This site poses a problem of mixed chemistry. The target is a Sel1 repeat family protein from Alphaproteobacteria, and its helices present an oily surface of leucine, methionine and valine, broken up by charge: aspartates in some places, lysine and arginine in others. A binder has to cover the grease while giving each charged or polar neighbour a suitable partner. The starting binder, a 66-residue miniprotein, approached the site mainly with its first and third helices.

Every structure and every effect on binding described here was computed by a prediction model; nothing was measured in a laboratory.

Target sequence: MFKLSVSCILKKEFYMRYFLVFLLLVTACRTVPRTRYVPVSVQRQTDVSMTELIAKAKAGDAEMQFKLGMMYEVGDGVTQNYIEAVKWYLMAAELAYVQAQLQLGLMYDLGRGIPQNYVLAHMWYNIAGITSSAKAVRLRDMLAEHMSAEQIAEAQKLAKEWMAAHSPTQH

Starting binder sequence: MSRESVFGILKDYLNIKDDREVEALVDEFFELVSGISSPLRRYQEFIKYLTAQGPIYYRRGKAQGQ

Modelled complex:
Amino acid sequence: MFKLSVSCILKKEFYMRYFLVFLLLVTACRTVPRTRYVPVSVQRQTDVSMTELIAKAKAGDAEMQFKLGMMYEVGDGVTQNYIEAVKWYLMAAELAYVQAQLQLGLMYDLGRGIPQNYVLAHMWYNIAGITSSAKAVRLRDMLAEHMSAEQIAEAQKLAKEWMAAHSPTQH
Amino acid sequence: MSRESVFGILKDYLNIKDDREVEALVDEFFELVSGISSPLRRYQEFIKYLTAQGPIYYRRGKAQGQ
């Protein structure tokens, strides 16, 4: 595996992705950093070491479980591992962390780190969408166009059973 | 699968504020699938495309202090 600096990686992705529109992107980059990028100390919030993040995730912190899942999915600070990503997303999703429910749906949709399963993908998109994720609703509906009525009915039944068992809040 | 739906999902999933940047991604995607007539295969390519963009925009946000 090649060791590349962050600035080198950013230059490569900029070059590969936007080569044909380089002059326009240079102008947009000058505008965006001056108008949209706020030079705030967002990075200066609490530093959470990898060790501390893992400890919190193991202790049941759903946000840290989701972040760790994302780190495994993209290979940030760890070797990329889709199976590990799914494991952490599943834990966070069972704790009703909506972003993890959406991401777990995508992993089932693609069969990434877990065998492909449209029924379970639809189920997790549905659960995430009911609580607050509009993009999960759109993904659920797009996926449903490629599912049988029987598959949709099973996915809806599973979502209902999951919500009954996990009662995310009593309203 | 409409351009509007693809636009909306790409914008929201990748947390992109600049609509022109999203339009460039939408154009790229529809070029990639221009030779594919099967609705199912076009859907599968969209989900692959969407998740392939995730690492790029994750690292970009991290490099800019998000």

## Variant 1: positions 43 and 64

Two substitutions were made in the starting design: glutamine in place of Tyr43 and tyrosine in place of Gln64. The modelled interaction got much weaker, so the starting design remained the best. Tyr43, on the binder's third helix, had hydrogen-bonded to target Asp109 and packed against Asp109, Met142, Leu143 and His146. Gln64 had no steady contact. The model found no reliable placement for the variant, so new contacts could not be read. Glutamine has no aromatic ring, which may have cost packing at position 43.

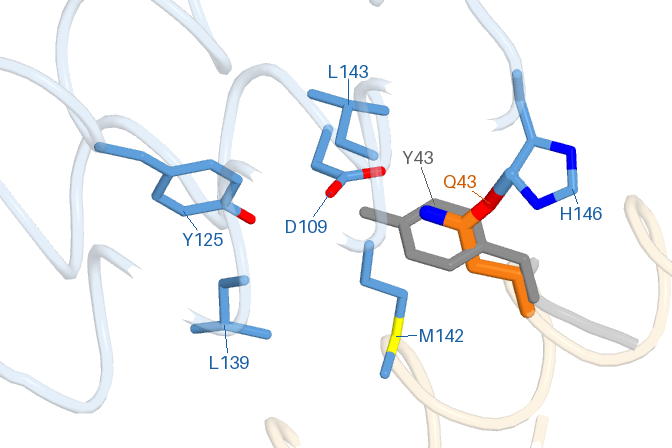
Close-up of glutamine in place of Tyr43 near target Asp109, Met142, Leu143 and His146, with the old side chain gray, the new one orange and the target's residues blue. Only one of the repeated predictions is pictured each time, with dashes for its possible hydrogen bonds; the text goes by what most predictions agree on, which may be fewer bonds.

## Variant 2: positions 21 and 47

Arginine in place of Glu21 was combined with histidine in place of Ile47. Predicted binding became much weaker, and the starting design stayed in front. Glu21, on the second helix, had touched nothing steadily. Ile47, on the third, had packed against target Leu106, Asp109 and Leu110. Again the binder could not be placed with confidence. Histidine is more polar than isoleucine, probably a poor exchange beside two leucines.

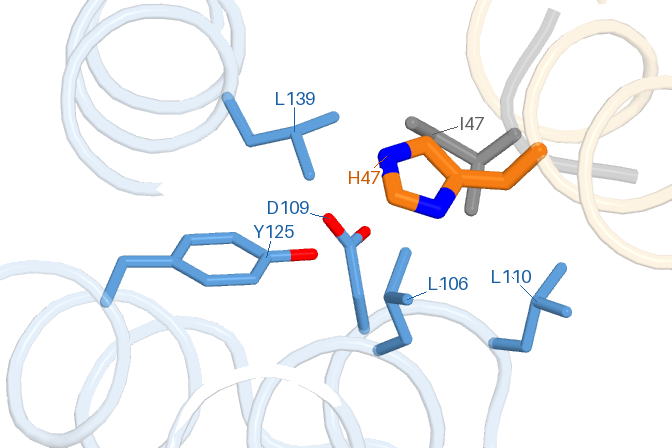
Close-up of histidine in place of Ile47, with target Leu106, Asp109, Leu110 and Leu139.

## Variant 3: positions 17 and 43

Here leucine stood in place of Lys17 and phenylalanine in place of Tyr43. The modelled interaction weakened greatly, and the best design so far did not change. Lys17 lay in a loop without a steady target contact. Phenylalanine keeps the ring of Tyr43 but lacks the hydroxyl, so it cannot make the hydrogen bond to target Asp109. That loss may have mattered, although the pose was too uncertain to show it and the two substitutions were not separated.

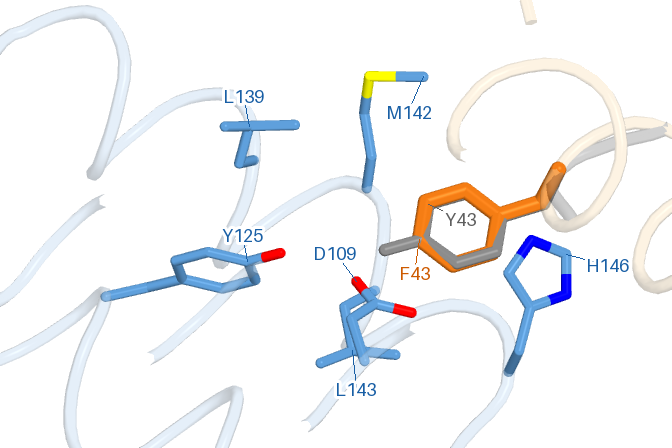
Close-up of phenylalanine in place of Tyr43, laid onto the earlier design's pose, with target Asp109, Met142, Leu143 and His146.

## Variant 4: positions 39 and 47

Methionine replaced Pro39, and phenylalanine replaced Ile47. The result was a much weaker predicted interaction, leaving the starting design as the reference. Pro39 had only grazed target His146, whereas Ile47 sat against Leu106, Asp109 and Leu110. No trustworthy pose emerged. Phenylalanine is oily but bulkier than isoleucine, and may not have fitted the same space.

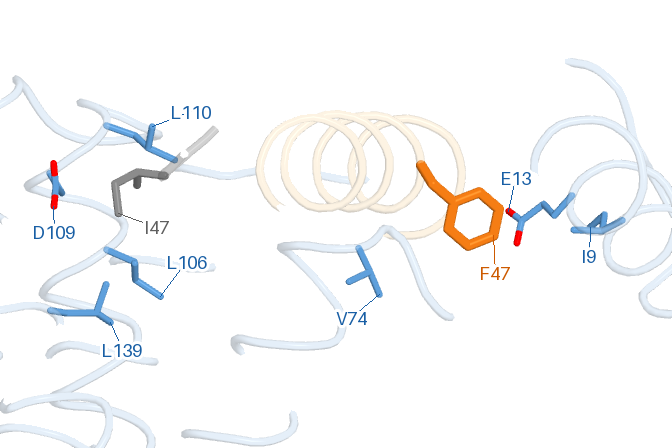
Close-up of phenylalanine in place of Ile47, laid onto the earlier design's pose, with target Leu106, Asp109, Leu110 and Leu139.

## Variant 5: positions 9 and 47

With alanine in place of Ile9 and methionine in place of Ile47, the modelled interaction stayed about as strong as before; the variant was not carried forward. Ile9, on the first helix, had packed against target Arg138 and Leu139, while the smaller alanine made only slight contact with Arg138 and Met142. Met47 gave up Leu106, kept Asp109 and Leu110, and reached Leu139. The binder shifted, and Thr51 lost its packing on Leu106. Methionine is oily and flexible, which may have helped it adapt to the site.

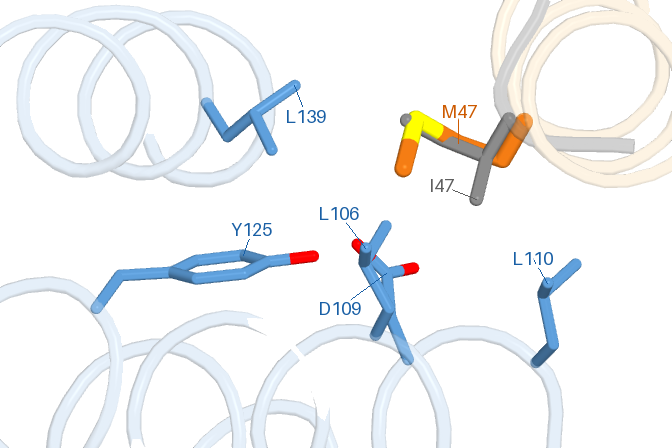
Close-up of methionine in place of Ile47, with target Leu106, Asp109, Leu110 and Leu139.

## Variant 6: positions 9 and 43

Leucine in place of Ile9 was paired with phenylalanine in place of Tyr43. Binding was predicted to be weaker, so neither substitution was kept. Leu9 actually touched more of the target, adding Lys135 and Met142 to Arg138 and Leu139. Phe43 preserved all of Tyr43's packing but not its hydrogen bond to Asp109, and the pose shifted. The missing hydrogen bond is a likely contributor, though not an isolated one.

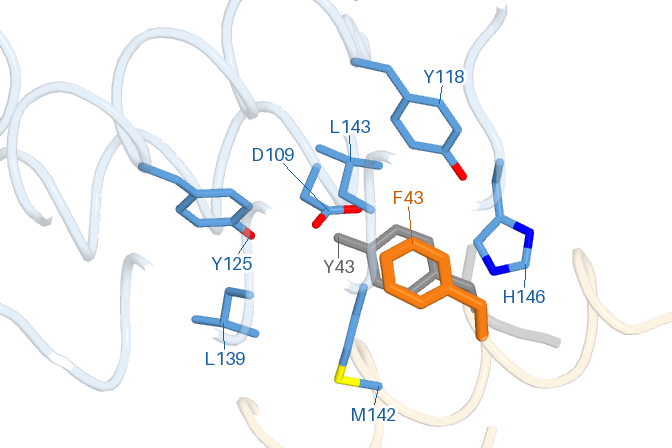
Close-up of phenylalanine in place of Tyr43, with target Asp109, Met142, Leu143 and His146.

## Variant 7: positions 43 and 57

This variant carried phenylalanine in place of Tyr43 and isoleucine in place of Tyr57. The modelled interaction got much weaker, and the starting design was retained. Tyr57 had no steady target contact to lose; Tyr43 had its hydrogen bond to Asp109 and its broad packing. Without a confident pose, the contacts cannot say how the damage was shared.

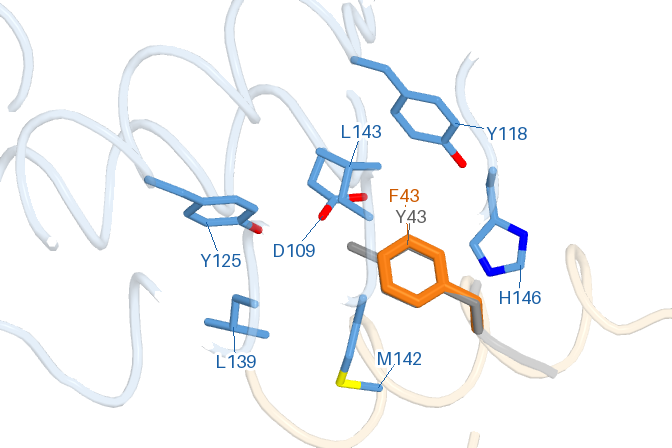
Close-up of phenylalanine in place of Tyr43, with target Asp109, Met142, Leu143 and His146.

## Variant 8: positions 12 and 50

Threonine took the place of Asp12, and valine that of Leu50. Predicted binding weakened, and the best design so far stood. On the first helix, position 12 kept its backbone hydrogen bond to target Lys135, but the side chain no longer packed there. Leu50 had lightly touched Leu106 and Leu139; Val50 held neither steadily. Ile9 gained Met142 as the pose shifted, evidently without making up the difference. Threonine also removes a negative charge near a lysine, a plausible part of the loss.

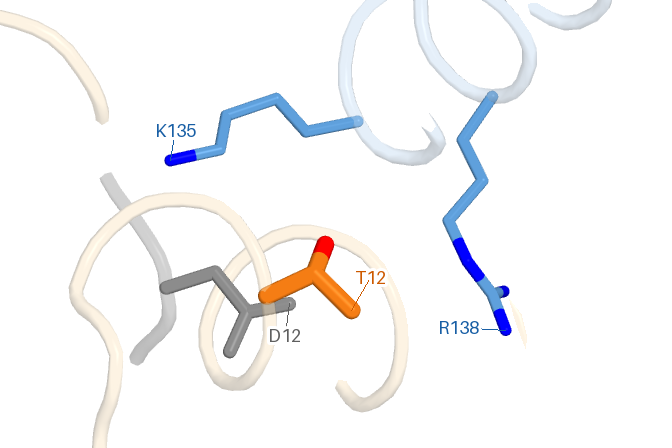
Close-up of threonine in place of Asp12, with target Lys135 and Arg138.

## Variant 9: positions 8 and 41

Alanine in place of Gly8 was tested together with glutamate in place of Arg41. The modelled interaction got stronger, and both substitutions were carried forward in a new best design. Ala8, on the first helix, packed against target Arg138, where glycine had made no steady contact. Position 41 touched nothing steadily before or after. Nearby, Asp12 gained a salt bridge with Lys135. The contacts do not reveal which substitution was responsible.

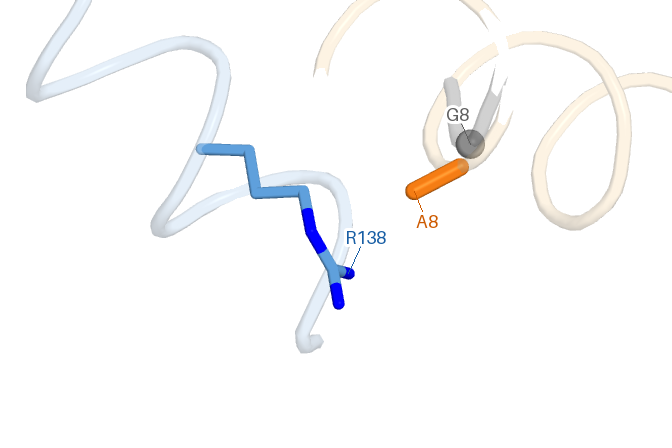
Close-up of alanine in place of Gly8, with target Arg138.

## Variant 10: positions 9 and 62

Made from the new best design, this variant had tryptophan in place of Ile9 and asparagine in place of Lys62. Its predicted interaction was much weaker, so Ala8 and Glu41 went on without them. Trp9 packed against target Arg138, Leu139 and Met142, but the pose shifted and Met1, Ala8 and Asp12 each lost packing. At the far end of the third helix, Lys62 had paired with Asp76; Asn62 made no steady contact. Asparagine carries no positive charge to offer that aspartate, a probable cost.

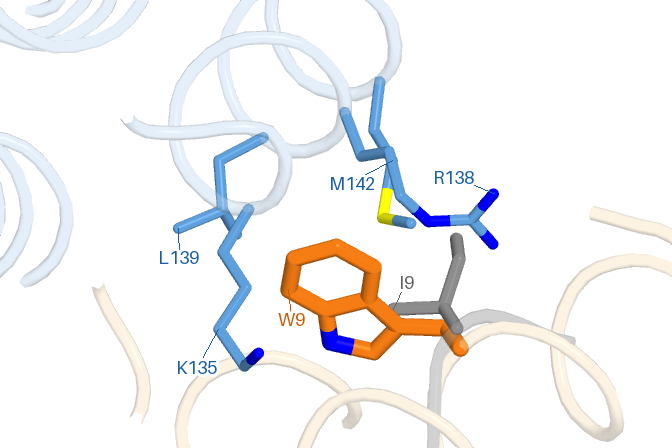
Close-up of tryptophan in place of Ile9, the old binder laid onto the new pose, with target Lys135, Arg138, Leu139 and Met142.

## Variant 11: positions 12 and 46

Asparagine replaced Asp12 and alanine replaced Phe46. The modelled interaction weakened greatly, and the best design so far was unchanged. Asp12's salt bridge and packing with target Lys135 gave way to a backbone hydrogen bond. Phe46 had packed on Met142, which the small alanine did not reach. Contacts made by Tyr13, Arg59 and Lys62 also disappeared. Losing a charge and an oily ring together probably hurt, but their shares are unknown.

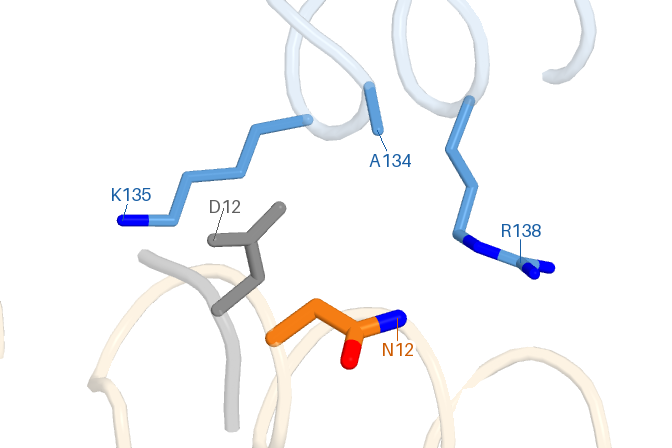
Close-up of asparagine in place of Asp12, with target Lys135 and Arg138.

## Variant 12: positions 43 and 44

Two neighbours on the third helix changed: alanine stood in place of Tyr43 and asparagine in place of Gln44. Predicted binding became much weaker, and neither was adopted. Tyr43 had held Asp109 and the Met142, Leu143 and His146 surface, while Gln44 had hydrogen-bonded to target Tyr118. The model gave no dependable pose. Alanine is too small to replace tyrosine's ring, a likely part of the problem.

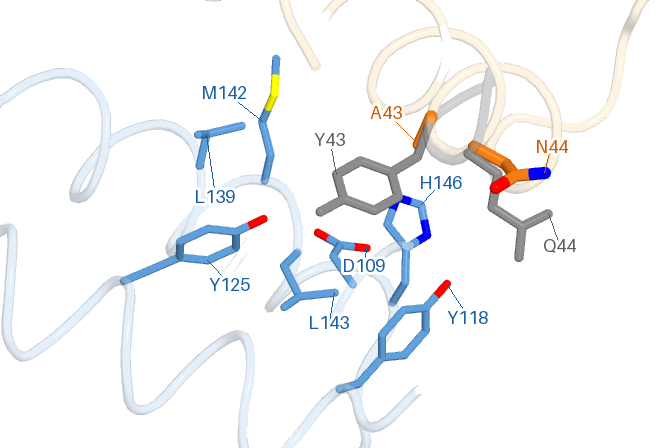
Close-up of alanine in place of Tyr43 and asparagine in place of Gln44, laid onto the earlier design's pose, with target Asp109, Tyr118, Met142, Leu143 and His146.

## Variant 13: positions 8 and 55

Glycine in place of Ala8 restored the original residue there, and alanine took the place of Pro55. The modelled interaction got stronger, making this the new best design, with Gly8, Glu41 and Ala55. Gly8 only brushed target Arg138. Ala55, on the third helix, still packed against Val74, as proline had. Asp12 exchanged its salt bridge with Lys135 for one with Arg138, and gained a backbone hydrogen bond to Lys135. Alanine suits a helix better than proline, which may have helped.

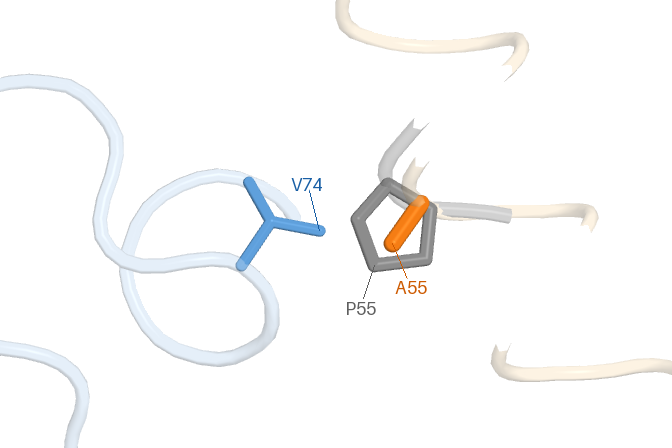
Close-up of alanine in place of Pro55, with target Val74.

## Variant 14: positions 51 and 59

Valine in place of Thr51 accompanied glutamine in place of Arg59. The strength of the modelled interaction was essentially unchanged, and the best design so far was kept. Val51 still packed against target Leu106 and Leu110 but lost the hydrogen bond to Arg112. Gln59 only skimmed Val74, whose backbone Arg59's side chain had hydrogen-bonded. Lys48 gained packing on Leu110, while Tyr13 lost its packing on Gln103. Valine's oily side chain suits the two leucines, perhaps offsetting the lost polar contact.

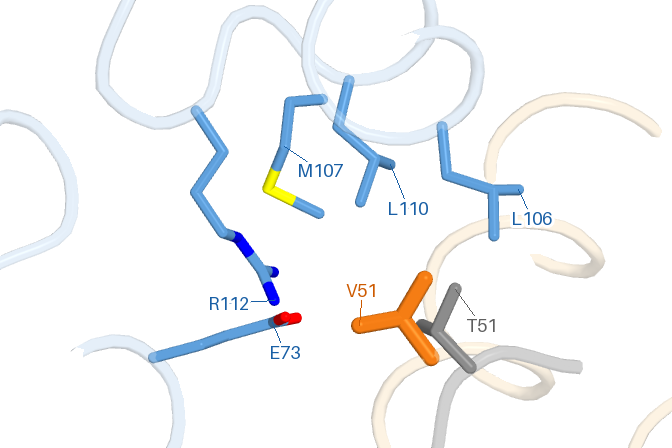
Close-up of valine in place of Thr51, with target Leu106, Leu110 and Arg112.

## Variant 15: positions 47 and 55

Glutamate was placed at Ile47 and valine at Ala55. The predicted interaction weakened greatly, and both were dropped. Ile47 had packed on target Asp109 and Leu110, and Ala55 on Val74; the variant had no confident pose. Glutamate would bring negative charge close to Asp109, a probable source of repulsion. The effect of valine cannot be separated out.

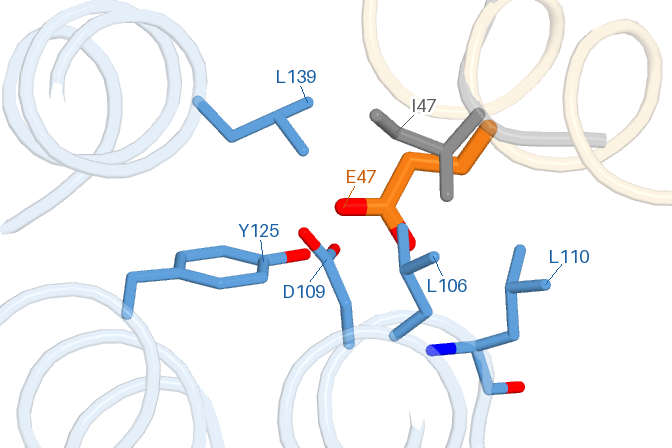
Close-up of glutamate in place of Ile47, laid onto the earlier design's pose, with target Leu106, Asp109, Leu110 and Leu139.

## Variant 16: positions 9 and 58

Phenylalanine in place of Ile9 was joined by tryptophan in place of Tyr58. The modelled interaction got weaker, so the best design so far held its place. Phe9 packed on the same target residues, Arg138, Leu139 and Met142. Trp58 kept Met70, Val74 and Asp76 but lost the hydrogen bond to Asp76. Met1 let go of Met142, and Asp12 lost its backbone hydrogen bond and packing at Lys135. Exchanging tyrosine's hydroxyl for a larger ring system may have been unfavourable.

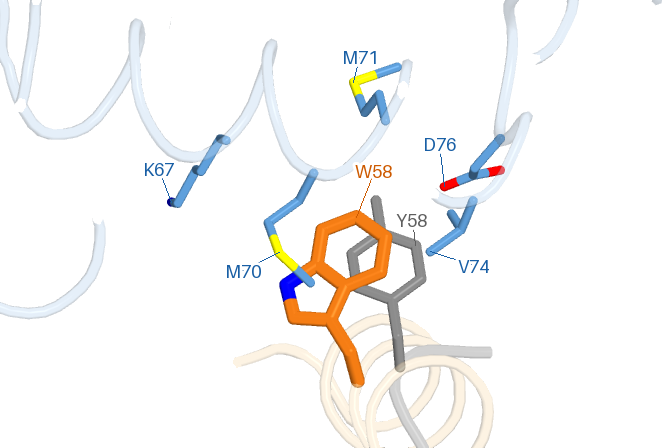
Close-up of tryptophan in place of Tyr58, with target Met70, Val74 and Asp76.

## The final design

The best design overall was the one from variant 13. It differed from the start by glutamate in place of Arg41 and alanine in place of Pro55, and its predicted interaction was much stronger than the starting design's.

Final binder sequence: MSRESVFGILKDYLNIKDDREVEALVDEFFELVSGISSPLERYQEFIKYLTAQGAIYYRRGKAQGQ

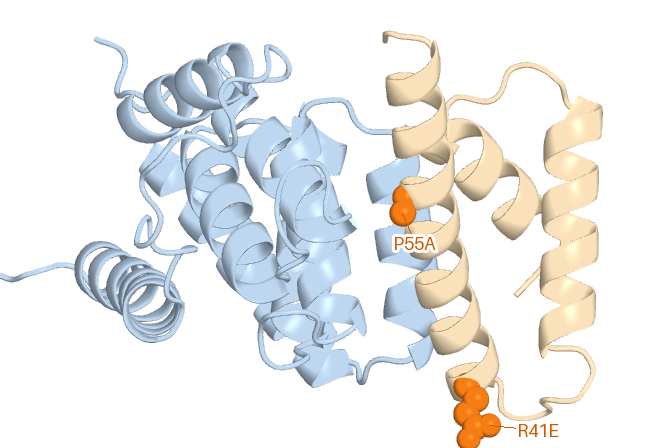
The whole final complex, target pale blue and binder pale orange, with the side chains that differ from the start shown as orange spheres.

## What this target wants from a binder

The predictions favor tyrosine at position 43, combining an aromatic ring for Met142, Leu143 and His146 with a hydroxyl for Asp109. Glutamine, alanine and phenylalanine all accompanied weaker predictions, though always alongside another substitution.

Position 47 favors a flexible or branched oily side chain. Isoleucine served well and methionine was tolerated in combination; histidine, phenylalanine and glutamate are best avoided.

Charge should be matched at the edges. An acidic residue at position 12 suits Lys135 and Arg138, and a basic one at 62 suits Asp76. Replacements without charge came with losses, never in isolation. Tyrosine at 58 offers both packing and a hydrogen bond to Asp76.

Phe46 is worth keeping for its packing on Met142, with the same caution. At position 55, small alanine is favored. Position 9 is less settled: larger rings and leucine came with weaker predictions, yet alanine appeared in a variant that held level. Polar contacts at 51 and 59 seem more dispensable. Glutamate at 41 belongs to the best design, but no direct contact explains its value.